The target is the dinitrogenase iron-molybdenum cofactor biosynthesis domain-containing protein of Archaeoglobus fulgidus.

Target sequence: MRVAMPILDQKDGLRVAPHFGKARRFYILDLESGKSSVVEIPEAEKGRGRMIAEILREKGVSVVVCRNIGEGALERLKEAGIEVRKTDKSNPDDAVEDLRV

Starting nanobody, numbered sequentially along the chain: QVQLQESGGGLVQAGDSLRLSCTTSGSTLPFLAMGWFRQAPGEEREFGASISLVGRTKYADSVKGRFTISRDNAKNTVYLQMNSLKAEDTAVYYCAASDRSRLRSLSDVDYWGQGTQVTVSS

Structure prediction before any mutation:
């Protein structure tokens, strides 16, 4: 299972970005291997949610963990076969822990 | 209950390398923060290294740059690669796990292994 999170770099480390559609980078974690990577999202004036959904689908992502997401982006992820899990956590480890249940 | 089993300890010379392994029982490794603590004779058990659920690592200053922690969730195994070993690295090394998302101190540890002896001769 590959999990993606929108991320920001902060002084004290990586954080889950507040808004899915505005994130410039996504952290991708393969839960089975424990390997991870970062994917950068190109700038786009329109259709950013669709572009993100396609990039994540091509990377084999099955789940997105995010704090806030617009309805259009949510639809694009569902169309790509990507499940969306909401979190109130800004710490990436805490956000991944929420997937356990 | 999570059970932890260390292996790979032994007697080596200063400057040598050694790799420790810790195998977990059960299917919960992806959701455990994992780490290694060590205890030299007559001292308290101290933090060595940890790796988080998302693969972020932390090291004690005394081992930074020489030790590398890694995880292979598919094999239910965590590794500690110890390079450039020194006499002061002599200790019992304990695998540790936490149900929480981080492991940085003794109070974070929920599960301990039995320990494996590492002895570094000069």
């Amino acid at each position: 299972m590959r999990v993606a999170m929108p991320i920001l770099d902060q002084k004290d480390g990586l954080r889950v970005a507040p808004h899915f559609g505005k994130a410039r980078r996504f952290y991708i974690l393969d839960l089975e291997s424990g390997k991870s990577s970062v994917v950068e999202i190109p700038e786009a004036e329109k259709g950013r949610g669709r572009m993100i959904a396609e990039i994540l689908r091509e990377k084999g992502v099955s789940v997105v963990v995010c704090r806030n997401i617009g309805e259009g982006a949510l639809e694009r992820l569902k169309e790509a076969g990507i499940e969306v899990r909401k979190t109130d956590k800004s710490n990436p480890d805490d956000a991944v822990e929420d997937l356990r249940v | 209950q999570v059970q932890l089993q260390e292996s790979g300890g032994g007697l080596v010379q200063a400057g040598d390398s050694l790799r420790l392994s810790c195998t977990t029982s059960g299917s919960t490794l992806p959701f455990l923060a994992m780490g290694w603590f060590r205890q030299a004779p007559g001292e308290e058990r101290e933090f060595g290294a940890s790796i988080s659920l998302v693969g972020r690592t932390k090291y004690a200053d005394s081992v930074k740059g020489r030790f590398t922690i890694s995880r292979d969730n598919a094999k239910n195994t965590v590794y500690l690669q110890m390079n450039s070993l020194k006499a002061e690295d002599t200790a019992v090394y304990y695998c540790a796990a936490s149900d929480r998302s981080r492991l940085r101190s003794l109070s974070d540890v929920d599960y301990w292994g039995q320990g494996t002896q590492v002895t570094v001769s000069s």

All structures and changes in binding described here are computed predictions, not measurements.

## Design 1

Problem: The starting nanobody is the template. How does it fare with T28→R + P30→Q in CDR1 and V54→Y in CDR2?

Solution: Predicted binding is weaker, and the template stays. Binder T28 and P30 contribute little contact, but V54 lies against target Y27, L29, P92, D93 and V96. The variant cannot be placed reliably, so its contacts are unknown and no single substitution can be blamed.

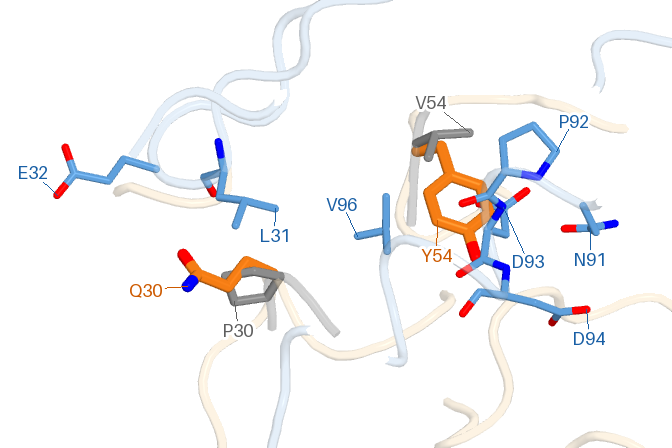
V54→Y and P30→Q on the template's pose near target L31, E32 and D93, with old side chains gray, new ones orange and target residues blue. Dashes in these pictures mark polar contacts in a single prediction; a bond that most other predictions lack is treated as absent in the text.

## Design 2

Problem: What follows from F31→L + R56→T + D99→H, one in each CDR?

Solution: The set is predicted to be harmful. In the template, F31 rests on target L99 and R100, while R56 and D99 form salt bridges with target D93 and R100 respectively. Removing two complementary charges and an aromatic ring plausibly explains the cost, though the new binding mode is uncertain.

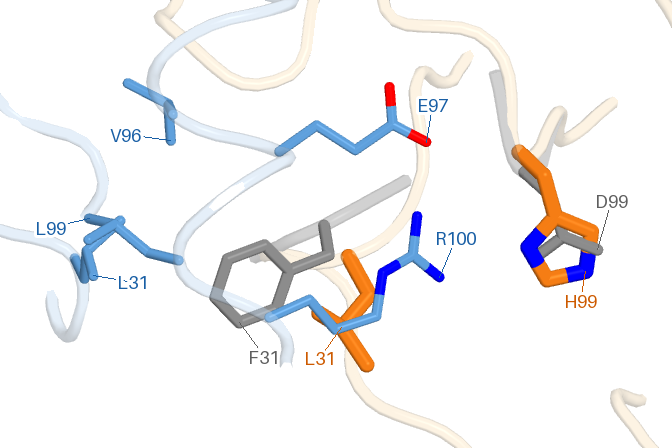
F31→L and D99→H, overlaid on the template's pose, near target L99 and R100.

## Design 3

Problem: What does V54→Y do alone?

Solution: Predicted affinity is lower. Besides its packing, the valine makes backbone hydrogen bonds to target Y27 and D93. No dependable arrangement emerges with tyrosine, suggesting that this template, as it sits, does not readily accommodate the ring.

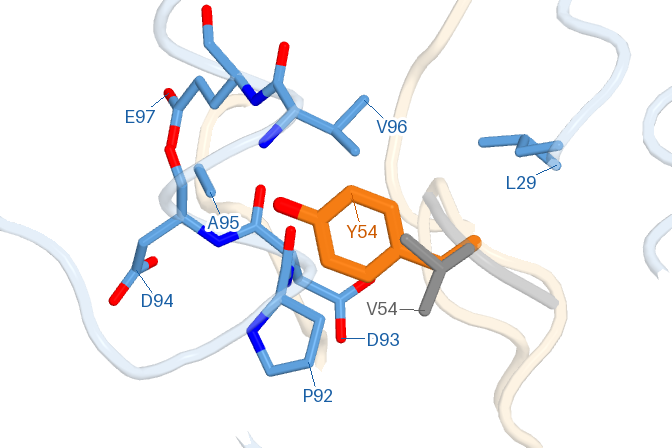
V54→Y on the template's pose, near target L29, P92, D93 and V96.

## Design 4

Problem: How does V54→T + R56→T, with R100→Y in CDR3, compare?

Solution: It scores below the template, with no trustworthy pose. Threonine keeps valine's shape but brings a hydroxyl to a largely nonpolar patch, and the charge pairing of binder R56 with target D93 is removed. Either could matter. Binder R100 only grazes target E97 in the template.

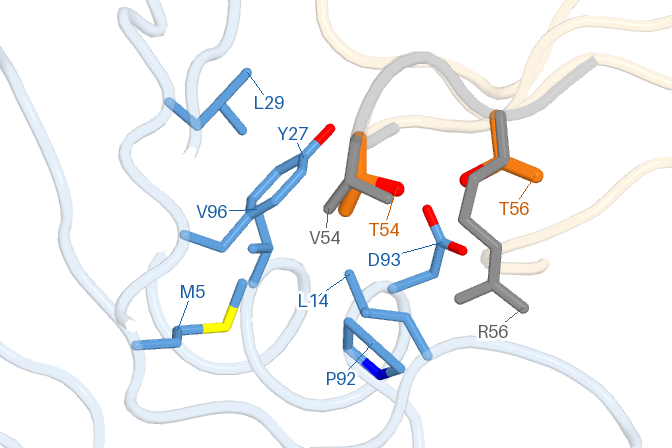
V54→T and R56→T on the template's pose, near target Y27, L29 and D93.

## Design 5

Problem: What is the effect of V54→W?

Solution: Tryptophan is predicted to be damaging, and its placement is unresolved. Like tyrosine, it puts a large ring where valine meets target L29, P92 and V96. Extra hydrophobic surface is apparently not enough in this template.

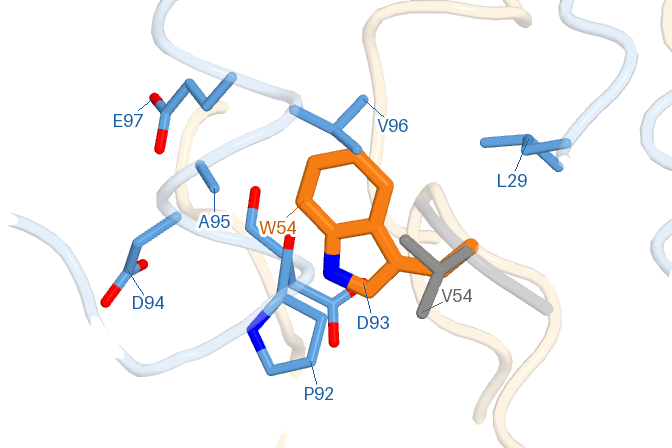
V54→W superimposed on the template's pose, near target L29, P92 and V96.

## Design 6

Problem: What happens with S52→Q + V54→A in CDR2 and S101→R in CDR3?

Solution: Predicted binding is much weaker, and no reliable complex forms in the model. Binder S52 and S101 hydrogen-bond to target D93 and D94 respectively. Longer side chains may be unable to reproduce these close contacts, while alanine offers less packing surface than valine.

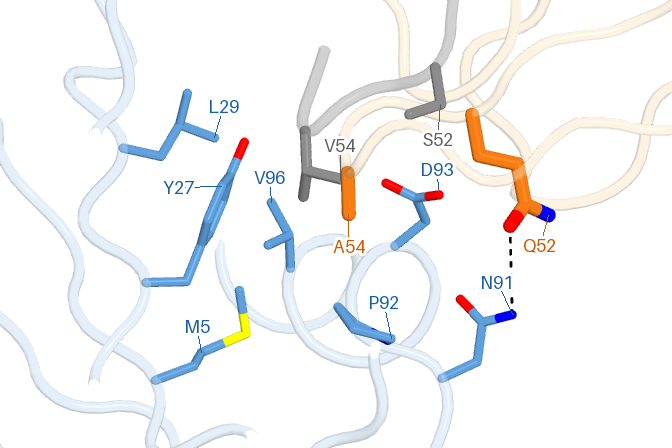
V54→A and S52→Q near target Y27, P92, D93 and V96.

## Design 7

Problem: How does S52→T alone fare?

Solution: It is predicted to be advantageous and becomes the template. Threonine keeps the hydrogen bond to target D93 and, with its extra methyl, also packs against that residue.

The binder shifts as well. Its L29 and P30 reach target E32, and its L29 also meets target R100. Binder F31 stops packing on target L99 and R100, and L53 loses a backbone hydrogen bond to target D93. The gain may reflect this repositioning as much as the local contact.

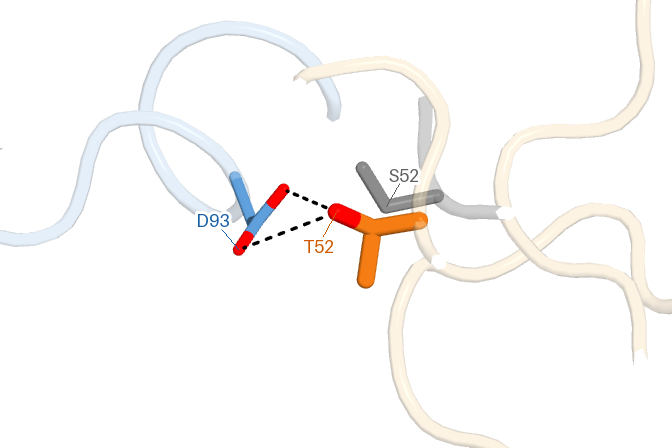
S52→T beside target D93.

## Design 8

Problem: With T52 in place, what does T28→V + L32→S + L53→G do?

Solution: Predicted affinity is far lower, and the pose becomes uncertain. Binder L32, in CDR1, lies against target E97 and R100, and L53, in CDR2, against target L29. Stripping both leucines probably costs more than altering T28, which only brushes target E32.

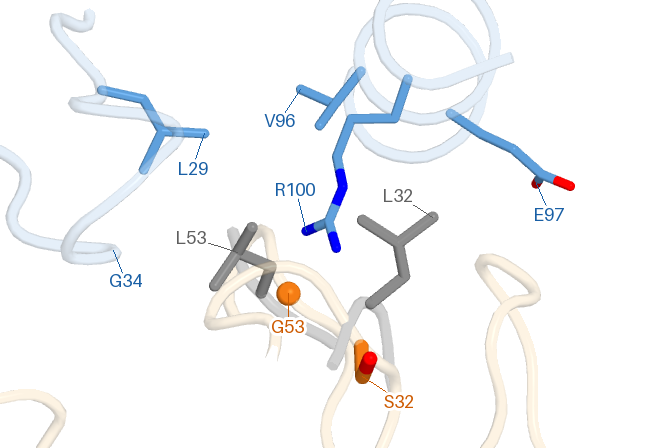
L53→G and L32→S on the template's pose, near target L29, E97 and R100.

## Design 9

Problem: What is the effect of V54→N?

Solution: It is predicted to be very harmful. Valine now sits against target Y27 and D93, whereas the asparagine variant has no dependable placement. A small polar amide probably suits this mostly nonpolar patch poorly.

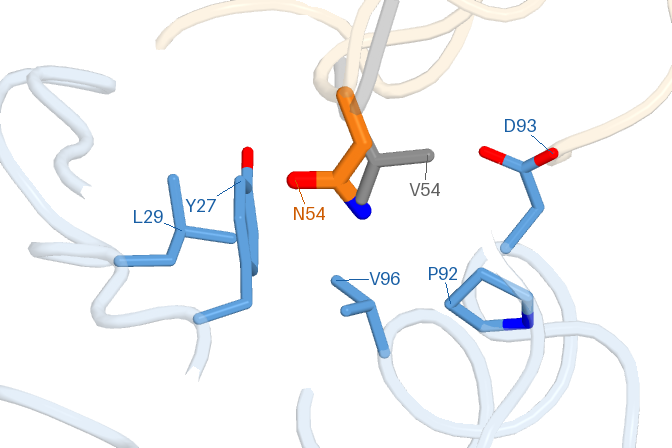
V54→N on the template's pose, near target Y27, L29 and D93.

## Design 10

Problem: How does L32→P + T52→N compare?

Solution: It scores far below the template, with an unresolved binding mode. Proline may distort CDR1 where leucine meets target E97 and R100. Asparagine can donate hydrogen bonds, but may not match threonine's fit against target D93. Their shares cannot be separated.

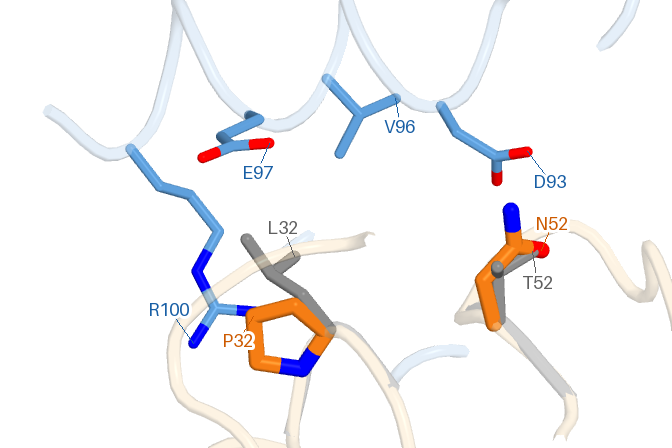
L32→P and T52→N overlaid on the template's pose, near target D93, E97 and R100.

## Design 11

Problem: What follows from T28→R + V54→I?

Solution: Predicted binding is stronger, and both substitutions enter the template. Isoleucine keeps valine's contacts with target Y27 and D93 and extends to P92, although binder L53 loses touch with target L29. Arginine, like the threonine before it, only skims target E32. The contacts point toward better filling at position 54, but neither substitution is tested alone.

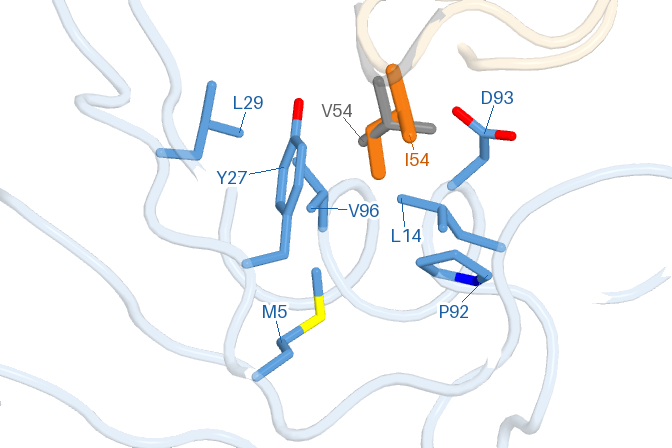
V54→I near target Y27, P92 and D93.

## Design 12

Problem: How does the updated template respond to L29→R + P30→V + T52→L?

Solution: Predicted affinity is lower. Binder position 29 gives up target E32 and places a positive charge near target R100. Valine trades proline's contact with target E32 for G34, and L52 touches target D93 without hydrogen-bonding to it. Repulsion and the missing bond may outweigh gains elsewhere, such as a backbone hydrogen bond from I54 to target D93.

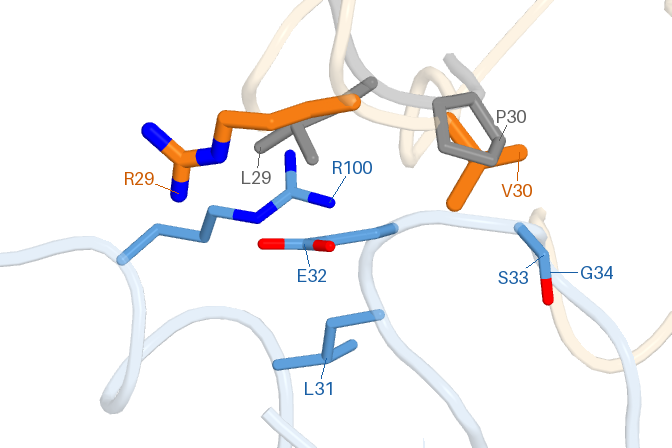
P30→V and L29→R near target E32, G34 and R100.

## Design 13

Problem: What does P30→L + R100→N do?

Solution: The pair is predicted to be severely damaging. In the template, binder P30 rests on target E32 and its backbone hydrogen-bonds to target R100, while the binder's own R100 lies against target E97. Asparagine removes a positive charge beside that acid, which may hurt, but without a credible pose the cause stays open.

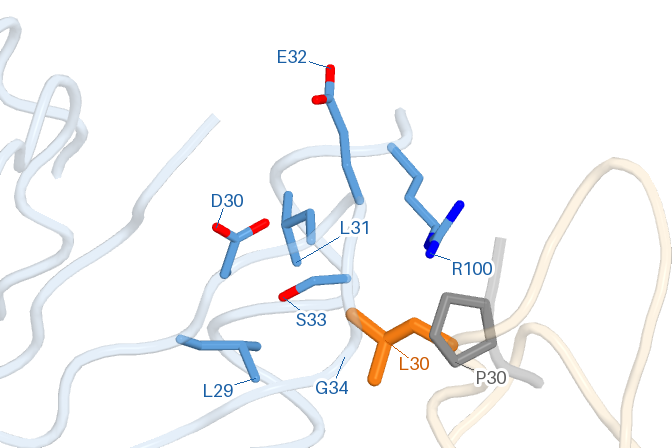
P30→L near target L31, E32 and R100.

## Design 14

Problem: How does L29→Y + S101→P fare?

Solution: The pair is predicted to be tolerated, scoring about level, and the template is unchanged. Tyrosine keeps leucine's contacts with target E32 and R100 and adds L31. Proline packs against target D93 and E97 but cannot make serine's hydrogen bonds to E97. A gain and a loss may cancel, or both may be minor.

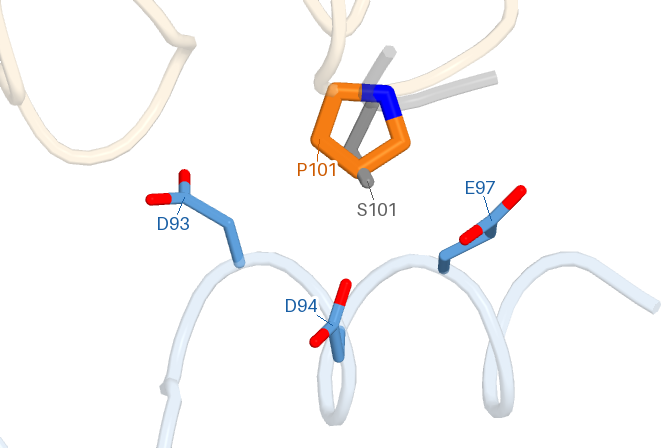
S101→P near target D93, D94 and E97.

## Design 15

Problem: What happens with P30→I + T52→K + S101→L?

Solution: Predicted binding is much weaker, and the binder cannot be positioned with confidence. The set removes the hydroxyls that hydrogen-bond to target D93 and E97, along with the proline against target E32. Lysine complements D93 in charge, but may be too long for a site that suits threonine.

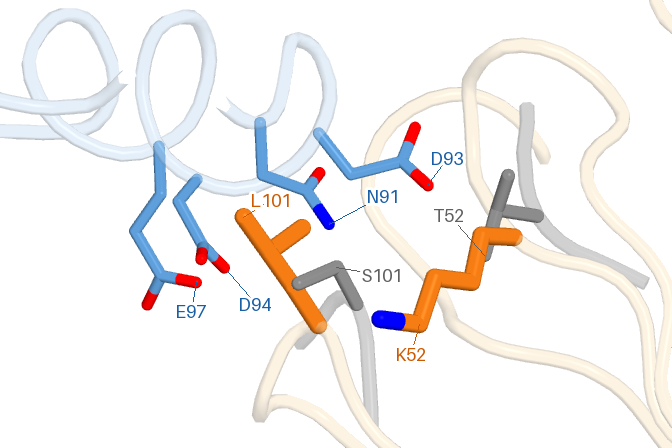
S101→L and T52→K near target D93, D94 and E97.

## Design 16

Problem: How does L29→F + L32→I + R100→Y compare?

Solution: It scores far below the template. Phenylalanine adds a contact with target L31, isoleucine adds one with target V96, and tyrosine lies against target E97 as arginine does. These contacts do not explain the drop. Losing the positive charge near E97 is one possibility.

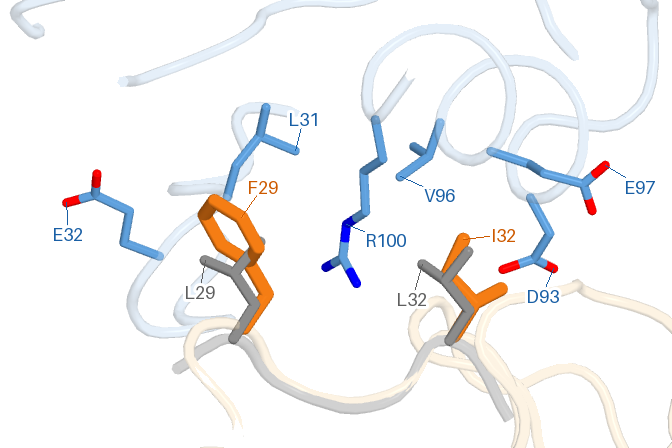
L32→I and L29→F near target L31, E32, V96 and R100.

## Design 17

Problem: What follows from L29→Y + P30→Q + I54→Y?

Solution: Predicted affinity is far higher, and all three join the template. Y54 keeps isoleucine's contacts, extends to target M5, L29 and V96, and makes a backbone hydrogen bond to D93. Binder Y29 adds target L31. Q30 packs against target L31 and G34 and hydrogen-bonds to the backbones of L31 and E32, the former through its own backbone, where proline has no NH to offer. Binder R28 now forms a salt bridge with target E32, while R56 loses its bridge to D93.

Credit belongs to the set. It differs from Design 1 only by T52 and Y29, so the value of R28, Q30 and Y54 together evidently depends on the surrounding binder.

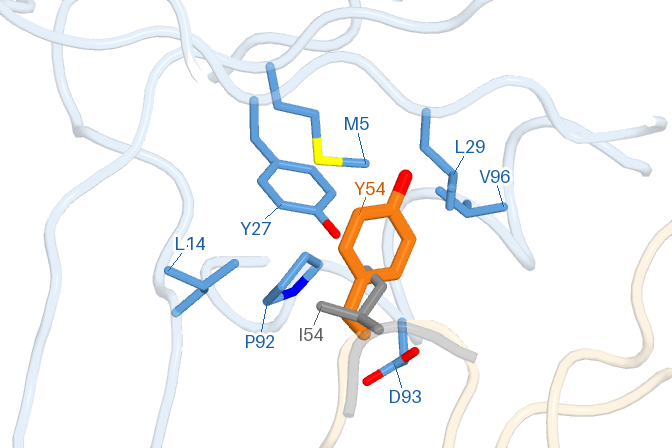
I54→Y among target M5, Y27, L29, P92, D93 and V96.

## Design 18

Problem: What does Q30→A + R56→T do to this template?

Solution: The pair is predicted to be very harmful and is not kept. Alanine preserves the backbone hydrogen bonds to target L31 and R100, but loses glutamine's packing and its bond to the E32 backbone. Binder R56, despite nearby target R15, makes a salt bridge and a hydrogen bond with target D12, whereas threonine merely brushes D93. Both losses plausibly contribute.

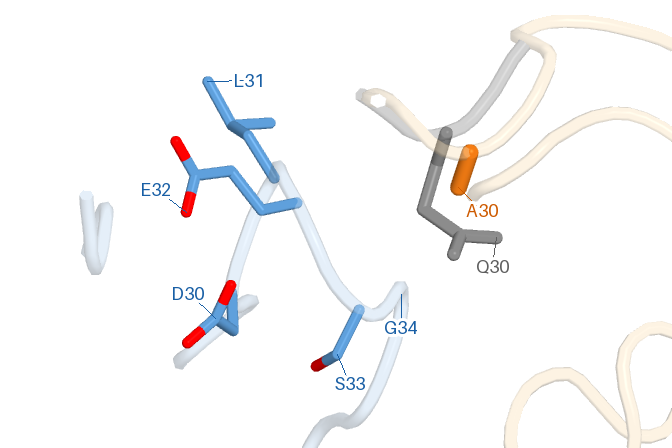
Q30→A near target L31, E32 and G34.

## Design 19

Problem: What is the effect of R28→Y?

Solution: Predicted binding is much weaker, so R28 stays. Arginine packs against target E32 and pairs with its charge, while tyrosine finds no lasting contact. The salt bridges from binder R56 to target D12 and from binder D99 to target R100 also disappear, suggesting that R28 helps hold the whole binder in position.

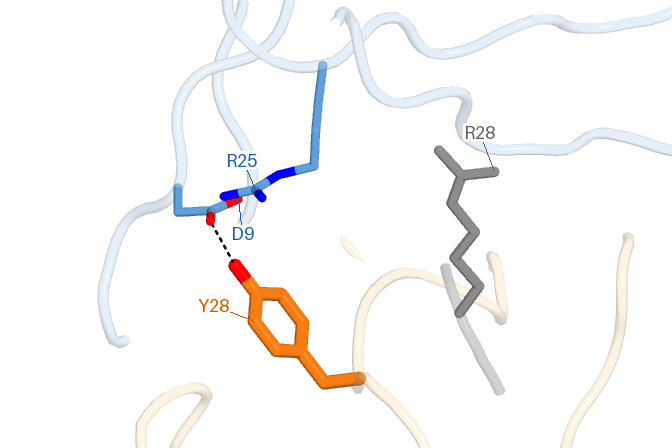
R28→Y near target D9 and R25, with the template laid onto the variant's pose.

## What the target wants

The best overall is Design 17, which carries T28→R + L29→Y + P30→Q + S52→T + V54→Y. It scores far above the starting nanobody, and its interface is modelled with confidence.

Final sequence: QVQLQESGGGLVQAGDSLRLSCTTSGSRYQFLAMGWFRQAPGEEREFGASITLYGRTKYADSVKGRFTISRDNAKNTVYLQMNSLKAEDTAVYYCAASDRSRLRSLSDVDYWGQGTQVTVSS

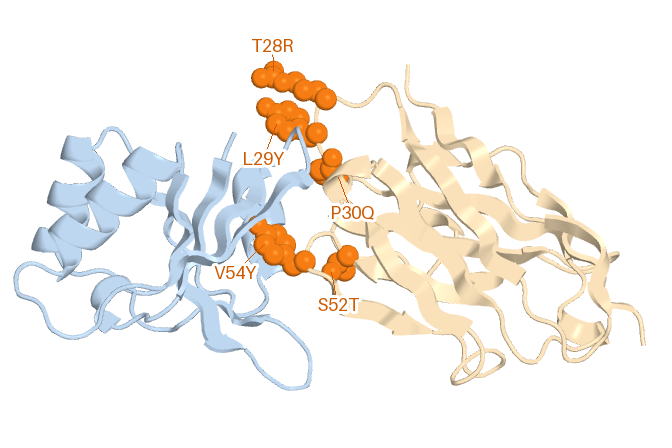
The final complex, with the target pale blue, the binder pale orange and side chains that differ from the start as orange spheres.

In CDR1, the predictions favor a positive side chain at 28 for target E32, tyrosine at 29 against target L31, E32 and R100, and glutamine at 30 to hydrogen-bond with the backbone of the L31–E32 loop. In CDR2, they favor threonine at 52, offering a hydroxyl and a methyl to target D93, and a side chain at 54 that covers the patch around target M5, Y27, L29, P92 and V96. Tyrosine fills that role in the final setting, though not in the starting one. Single substitutions support R28 and T52 directly, while Y29, Q30 and Y54 are supported as a group.

The predictions also favor keeping binder L32 and L53 for packing, R56 and D99 for salt bridges to target D12 and R100, and S101 for hydrogen bonds to target D94 and E97, although proline is tolerated there alongside Y29. They argue against asparagine at 54 and tyrosine at 28 and, on evidence from combined substitutions only, against a positive charge at binder 29, larger side chains at 52, and replacing the binder's R100.